Shaping a minibinder against a DUF3577 domain-containing protein

The starting design is an 86-residue minibinder that lays its beta sheet against a DUF3577 domain-containing protein from Gammaproteobacteria. All structures and binding outcomes here are computational estimates, and none has been measured.

Target sequence: MTQTTQNTHFDLHITGFGFFNRIRKVELRKGQPYWAVTIAACRGDEGQKTYFDCSVVGTEAKALFDTHLSSVNKDDTVTASFKLGDLYPETFVHGSGEKQGQTGVCLKARLLKITYLKVNGNIVFQSSPQAADVPAQPVQTAA

Starting binder: GYTLLDVDTLPFSDDRTLDMLTLEDKDTKDKLDIFVFYKDGEIRSVYAVNMSSNKDKKVTEEEAQEALAVAREYYGNDDLVVKILN

Modelled complex:
Amino acid sequence: MTQTTQNTHFDLHITGFGFFNRIRKVELRKGQPYWAVTIAACRGDEGQKTYFDCSVVGTEAKALFDTHLSSVNKDDTVTASFKLGDLYPETFVHGSGEKQGQTGVCLKARLLKITYLKVNGNIVFQSSPQAADVPAQPVQTAA
Amino acid sequence: GYTLLDVDTLPFSDDRTLDMLTLEDKDTKDKLDIFVFYKDGEIRSVYAVNMSSNKDKKVTEEEAQEALAVAREYYGNDDLVVKILN
């Protein structure tokens, strides 16, 4: 019995655009493997990024990982529009490098939805945009 | 040189959008994107992004400038400058 998991009881969500890095399938001793991804989310207007370490939980998002991202390697470029939920910080201690011994922070989230997916310049998935929610196209003076 | 294949526009927020220009080198068929970030309807930054499936490929400064020429023509704005986004 499958029900939609788009339950909105917890409505703190992040929507955005960015790069999918470190795509990996995490094996569990019990239960099914799951996809994990580090999302470098674009923010601001100067190319700044915020990083999220995510588990892929949305049913459609899992299918897109299975179909289009299972053989992506570390040098491939994957960009996507996404919706995240269940954001929380997690601390760790750096094990090596210049920051060894210092506390780091990892932002953890759940990848709920993908609305646009591009792999190495090829659009492999795009949902229909909501026309009412799309801002006006910026002016193209030479067009 | 690069051929412009497609332009996709994605909203960020009420006052920010992103254009993604998909480019392909005519000879090598290597893919490169130009990302154009807007704020309040004005272009704020332009980045060249490697989209080649060749995992060792990096965007060179020469390639970024060739891609910039395509973006300048598309927007009719010769004042655009580009940075490489890794």
């Amino acid at each position: 019995m499958t029900q939609t998991t788009q339950n909105t009881h917890f409505d703190l969500h992040i929507t955005g655009f960015g790069f999918f890095n470190r795509i990996r399938k995490v094996e569990l001793r019990k239960g099914q493997p799951y996809w994990a991804v580090t999302i470098a989310a674009c923010r601001g207007d100067e190319g700044q990024k915020t990083y999220f370490d995510c588990s892929v939980v949305g049913t459609e998002a899992k299918a897109l990982f299975d179909t289009h991202l299972s053989s992506v390697n570390k040098d491939d470029t994957v960009t996507a529009s996404f919706k995240l939920g269940d954001l929380y910080p997690e601390t760790f201690v750096h094990g090596s490098g210049e920051k060894q011994g210092q506390t780091g922070v990892c932002l953890k989230a759940r990848l709920l939805k993908i609305t646009y997916l591009k792999v190495n310049g090829n659009i492999v998935f795009q949902s229909s945009p909501q026309a009412a929610d799309v801002p006006a196209q910026p002016v193209q003076t030479a067009a | 040189g690069y051929t412009l294949l497609d332009v996709d526009t994605l909203p960020f927020s009420d006052d920010r959008t992103l254009d993604m220009l998909t480019l392909e080198d005519k000879d090598t068929k290597d893919k490169l994107d130009i990302f154009v970030f807007y704020k309040d309807g004005e272009i704020r930054s332009v980045y060249a992004v490697n989209m080649s499936s060749n995992k060792d490929k990096k965007v060179t400064e020469e390639e970024a400038q060739e891609a910039l020429a395509v973006a300048r023509e598309y927007y009719g704005n010769d004042d655009l400058v580009v940075k490489i986004l890794n």

The middle of the interface is hydrophobic. Binder residues L10, F12, L18, M20 and F35 gather around target F17, while F35, V49 and L85 cover target F19. Polar contacts border this patch: binder D33 forms a salt bridge with target K118, and binder R44 forms one with target D45. The loop after the binder's fourth strand lies along target D75, T77, N120 and G121.

Each mutant makes one swap in the baseline, meaning the best binder so far, and is compared with it.

1. Problem: Is there any binding benefit from Y75L? Solution: Neither benefit nor harm is predicted. This position is in the binder's helix, where neither tyrosine nor leucine keeps a lasting contact with the target. The starting design remains the baseline.

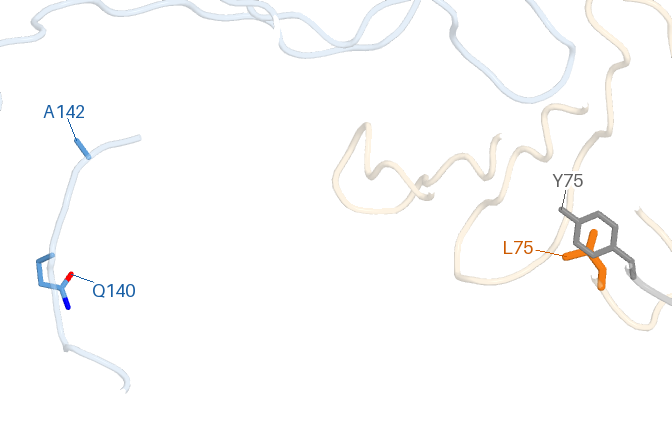
Y75L is shown with target Q140 and A142, with the old side chain in gray, the new one in orange and target residues in blue. The close-ups each come from a single predicted structure, whose polar contacts are dashed; the description keeps to bonds found in a majority of the models.

2. Problem: What does F35Y do to target engagement? Solution: Weaker engagement is predicted. On the binder's third strand, F35 rests against target F17 and F19. The mutant cannot be placed reliably on the target, so its contacts are unknown. One plausible reason for the loss is that tyrosine brings a hydroxyl into a hydrophobic patch, where burying it without a partner is costly. F35 stays.

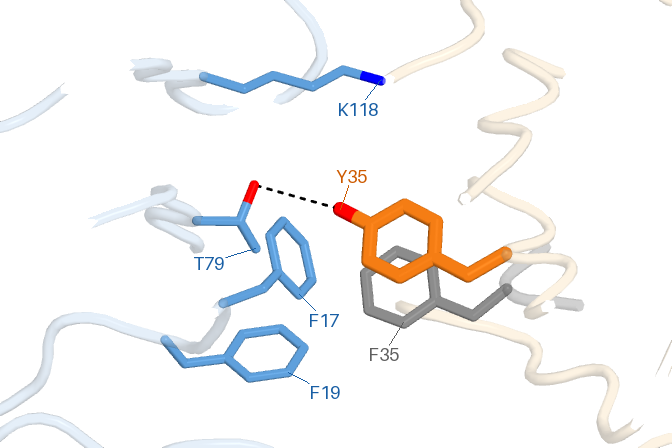
F35Y is shown with target F17, F19, T79 and K118.

3. Problem: Does the D56R mutant gain or lose affinity relative to the baseline? Solution: It makes a large gain in predicted affinity. Binder D56, in a loop, holds a negative charge near target D75. Arginine only grazes D75 in this model, so relief of repulsion and a favorable opposite charge are likelier explanations than close packing. Nearby contacts also change. Binder M51 moves from target T77 to T79 and forms a backbone-to-backbone hydrogen bond with target G121, while the backbone of binder S52 bonds to target T77. D56R joins the baseline.

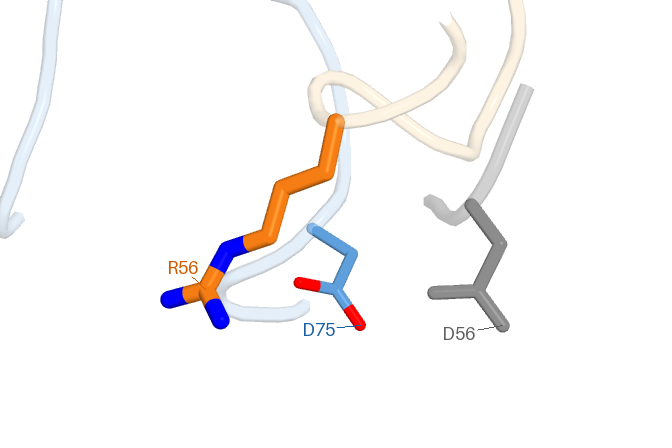
D56R is shown with target D75, with the old binder superimposed on the new pose.

4. Problem: Does S52M bring any binding benefit? Solution: None; it is a predicted liability. The backbone of this loop serine hydrogen-bonds to target T77, whereas methionine only brushes target D75, T77 and N120. Binder M51 slips from target T79 back to T77 and leans on G121, and binder K55 loses its hydrogen bond to the backbone of target K74. The longer side chain seems to disturb the seating of the loop, and S52 is kept.

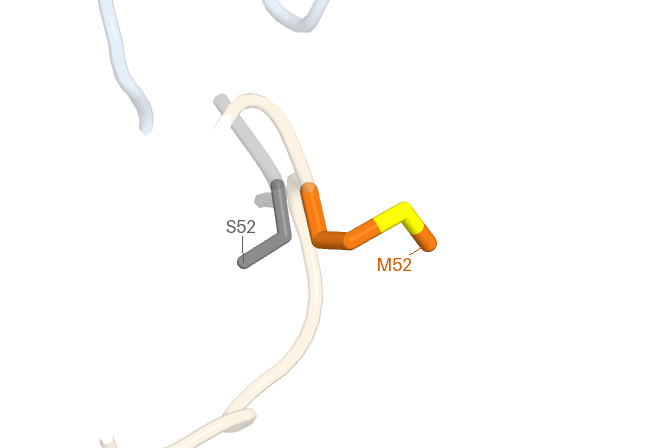
S52M is shown with no target residue near enough to draw.

5. Problem: What is the consequence of F12L for target engagement? Solution: Engagement is expected to weaken. F12, on the binder's first strand, lies against both target F17 and C42. Leucine keeps only a glancing contact with F17, and an added contact between binder M51 and target G121 does not compensate. Although still hydrophobic, leucine apparently lacks the reach and breadth of the ring. F12 stays.

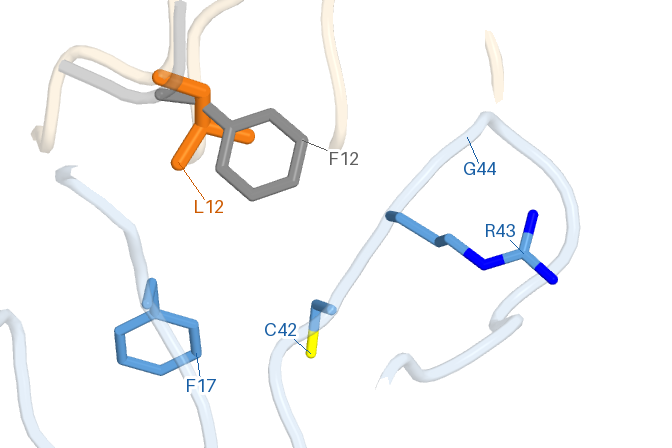
F12L is shown with target F17, C42, R43 and G44.

6. Problem: Does the K29G mutant gain or lose affinity? Solution: Neither; modelled affinity is about the same. Position 29 belongs to the binder's third strand, but neither lysine nor glycine has a consistent target partner there, so removing the side chain sacrifices no contact. The baseline is unchanged.

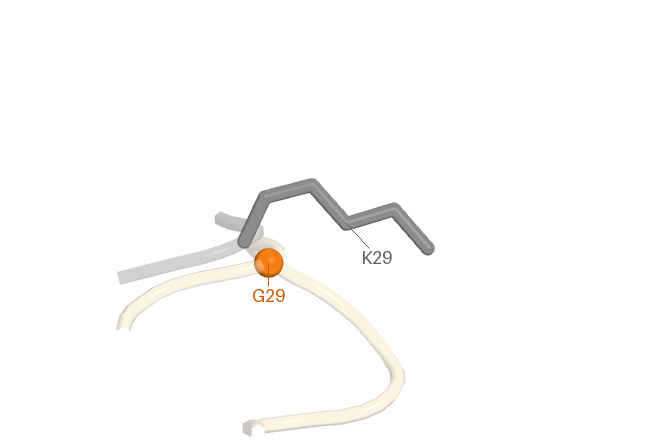
K29G is shown with no target residue in drawing range.

7. Problem: Is there a binding benefit from K55Q? Solution: The prediction is no benefit and no harm. Like lysine, glutamine at this loop position hydrogen-bonds to the backbone of target K74, rests against target D75 and pairs backbone to backbone with it. It gives up a hydrogen bond to target N21 and picks up contact with target T77. The positive charge appears dispensable when these shared contacts survive. The baseline keeps K55.

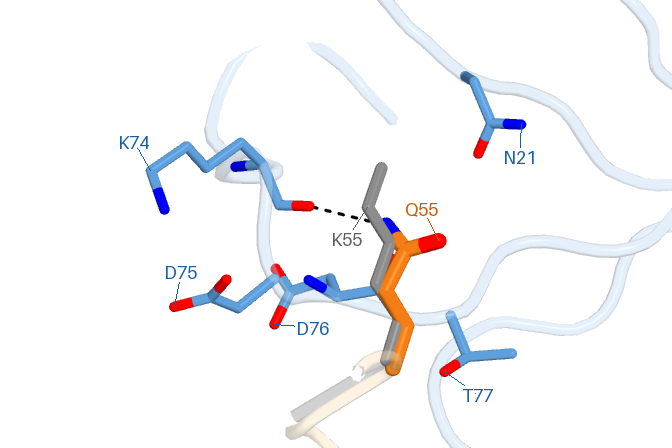
K55Q is shown with target N21, K74, D75, D76 and T77.

8. Problem: How does N50L affect target engagement? Solution: Computed engagement is weaker. Both residues, at the end of the binder's fourth strand, only skim target T77, so the cause may lie in the adjoining loop. There, binder M51 loses its backbone hydrogen bond with target G121, and binder K55 loses its bond to target K74. New packing of binder M51 against target T77 and binder L85 against target K49 does not make up the difference. N50 stays.

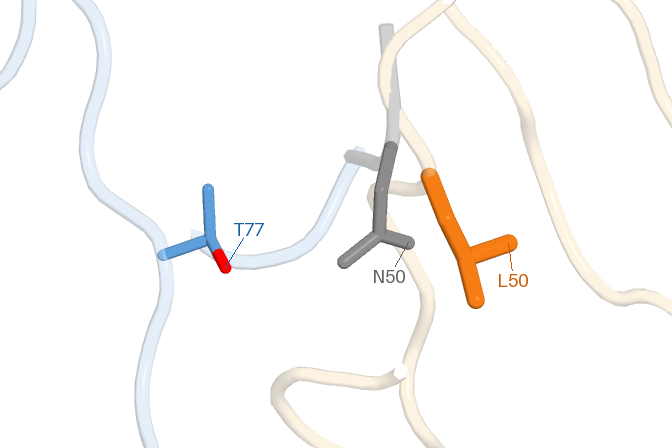
N50L is shown with target T77.

9. Problem: Does M20I raise or lower affinity compared with the baseline? Solution: It raises predicted affinity. On the binder's second strand, methionine and isoleucine both sit against target F17 and Y116, so the direct partners do not explain the gain. Isoleucine is beta-branched, less flexible and well suited to strands, which may give a firmer hydrophobic surface. Elsewhere, binder M51 gains contact with target K118 and G121, while binder D8 loses its hydrogen bond to target Y116. M20I is carried forward with D56R.

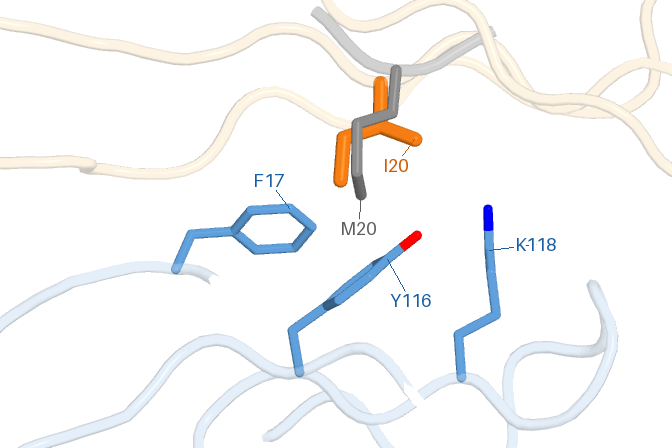
M20I is shown with target F17, Y116 and K118.

10. Problem: Does binding benefit from D8R? Solution: No benefit is expected, and no harm. Either residue on the binder's first strand touches target Y116 and hydrogen-bonds to target Q126, despite the reversed charge. Binder D6 gains contact with target I123 and binder S45 bonds to the backbone of target D45, but binder L10 and I20 lose touch with target Y116. These changes may offset one another. The swap is not adopted.

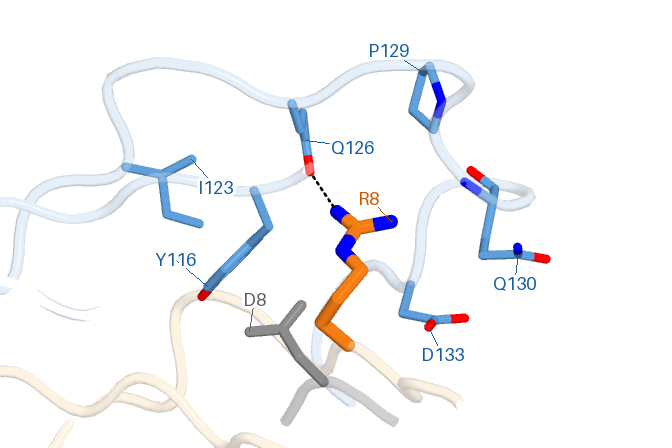
D8R is shown with target residues including Y116, I123 and Q126.

11. Problem: What does K39R mean for target engagement? Solution: Stronger engagement is predicted. In the baseline, K39 on the binder's third strand has no lasting target contact, whereas arginine forms a salt bridge with target D45. Its longer reach and broad guanidinium group probably make the carboxylate easier to hold. Binder R16 also gains a hydrogen bond to the backbone of target G44, while binder Y47 loses one to the backbone of target E46. The baseline becomes M20I/K39R/D56R.

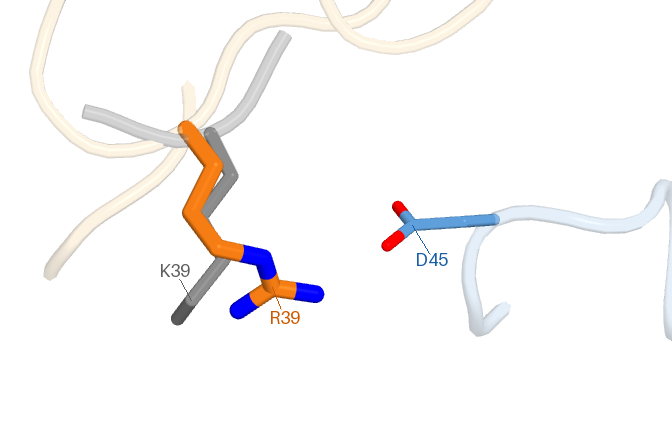
K39R is shown with target D45.

12. Problem: Does the E73Y mutant gain or lose affinity? Solution: Neither; computed affinity is essentially conserved. E73, in the binder's helix, has only a marginal contact with target T141, and tyrosine finds no regular partner. An aromatic ring presumably adds little without a surface to lie against. E73 stays.

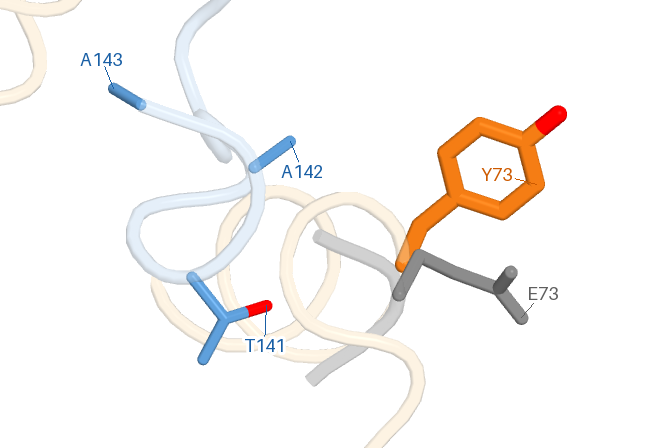
E73Y is shown with target T141, A142 and A143.

13. Problem: Is any binding benefit to be had from K31L? Solution: None; the model marks it as a liability. K31, on the binder's third strand, lies against target G121 and hydrogen-bonds to target N122. Leucine preserves the first contact, but its side chain cannot form a hydrogen bond, which likely accounts for the loss. K31 is kept.

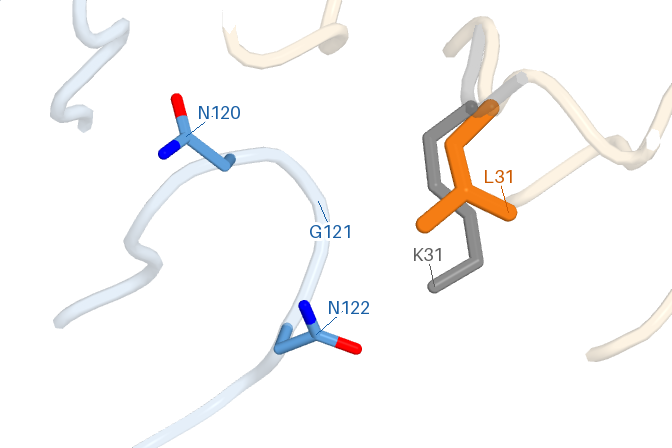
K31L is shown with target N120, G121 and N122.

14. Problem: What follows from S53N for target engagement? Solution: Essentially no change is predicted. Serine and asparagine both rest against target N120 from the binder's loop, so either small polar residue seems to serve. The baseline keeps S53.

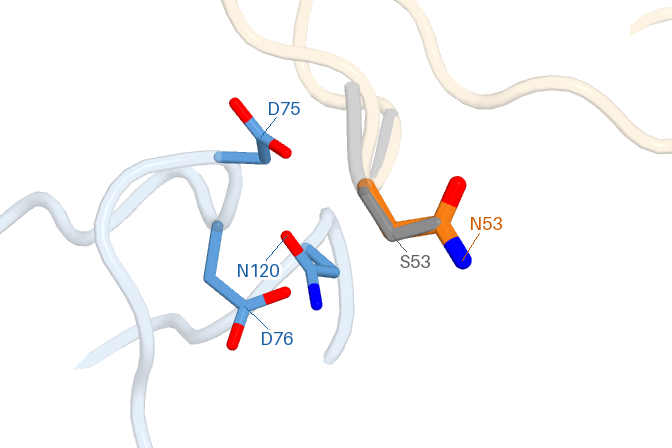
S53N is shown with target D75, D76 and N120.

15. Problem: Does affinity rise or fall with D6M? Solution: Neither; predicted affinity holds about level. On the binder's first strand, aspartate grazes target V134 and methionine grazes target I123. The hydrophobic side chain probably buries too little surface to matter. D6 stays.

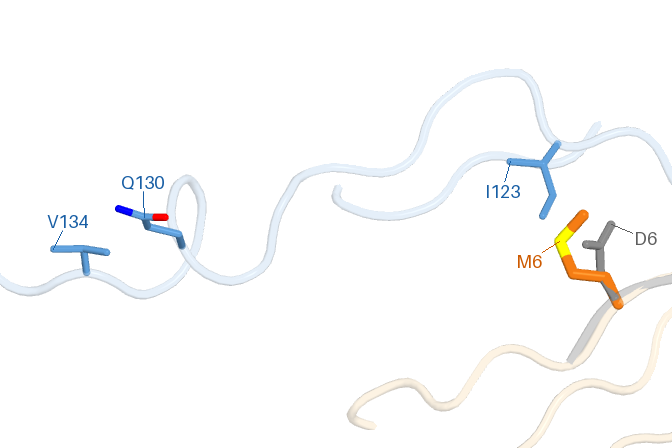
D6M is shown with target I123, Q130 and V134.

16. Problem: Does D6G offer any binding benefit? Solution: The computed result is neither benefit nor harm. Glycine gives up the faint contact with target V134 and makes no lasting replacement. Together with D6M, this suggests that the interface depends little on this side chain. The baseline stands.

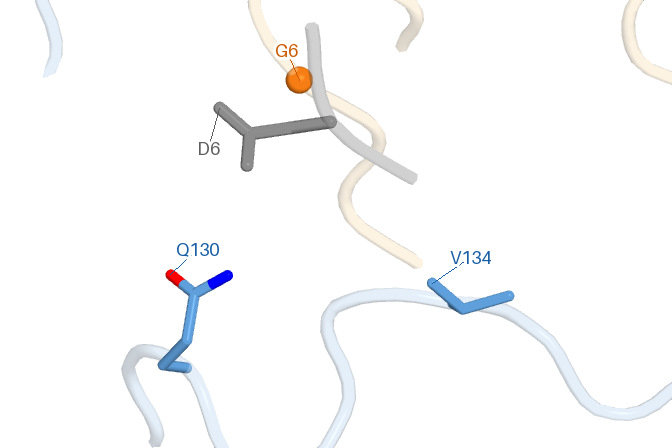
D6G is shown with target Q130 and V134.

The best design overall is M20I/K39R/D56R. It is predicted to bind far better than the starting design, and its interface is modelled with confidence. In this complex, binder R56 forms a salt bridge with target D75, although it also lies near the like charge of target K74.

Final binder: GYTLLDVDTLPFSDDRTLDILTLEDKDTKDKLDIFVFYRDGEIRSVYAVNMSSNKRKKVTEEEAQEALAVAREYYGNDDLVVKILN

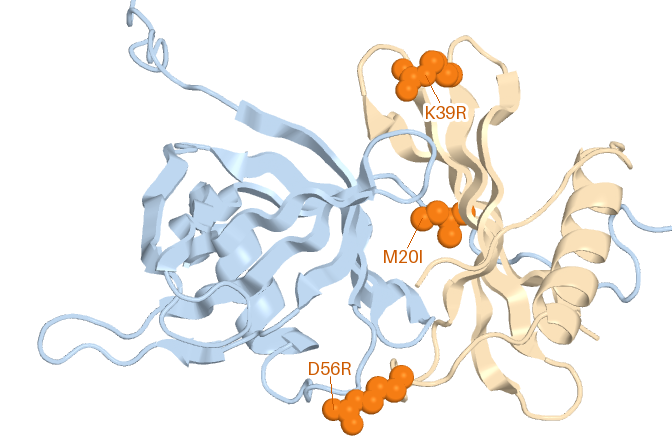
The whole final complex is shown with the target in pale blue, the binder in pale orange and the M20I/K39R/D56R side chains as orange spheres.

For this target, the predictions favor a hydrophobic sheet face over its F17 and F19. The binder supplies it through L10, F12, L18, I20, F35 and V49, helped by L85. Among the side chains compared, phenylalanine is preferred at 12 and 35, and isoleucine at 20.

Around that core, they favor complementary charges and hydrogen bonds. Arginine at binder position 56 faces target D75, and arginine at 39 joins binder R16 and R44 around target D45. Binder K31 supplies a hydrogen bond to target N122. Binder T22 and D33 engage target K118, though no swap tests them. Keeping binder N50 and S52 appears to seat the loop so that M51 and K55 can bond to the target's backbone.

The predictions argue against an acidic residue facing target D75, a smaller side chain such as leucine at binder position 12, an added hydroxyl at 35, and hydrophobic replacements like those tried at 31, 50 and 52. They are indifferent to the swaps tried at binder positions 6, 8, 29, 53, 55, 73 and 75, which either lie away from the main interface or preserve most of that residue's contacts.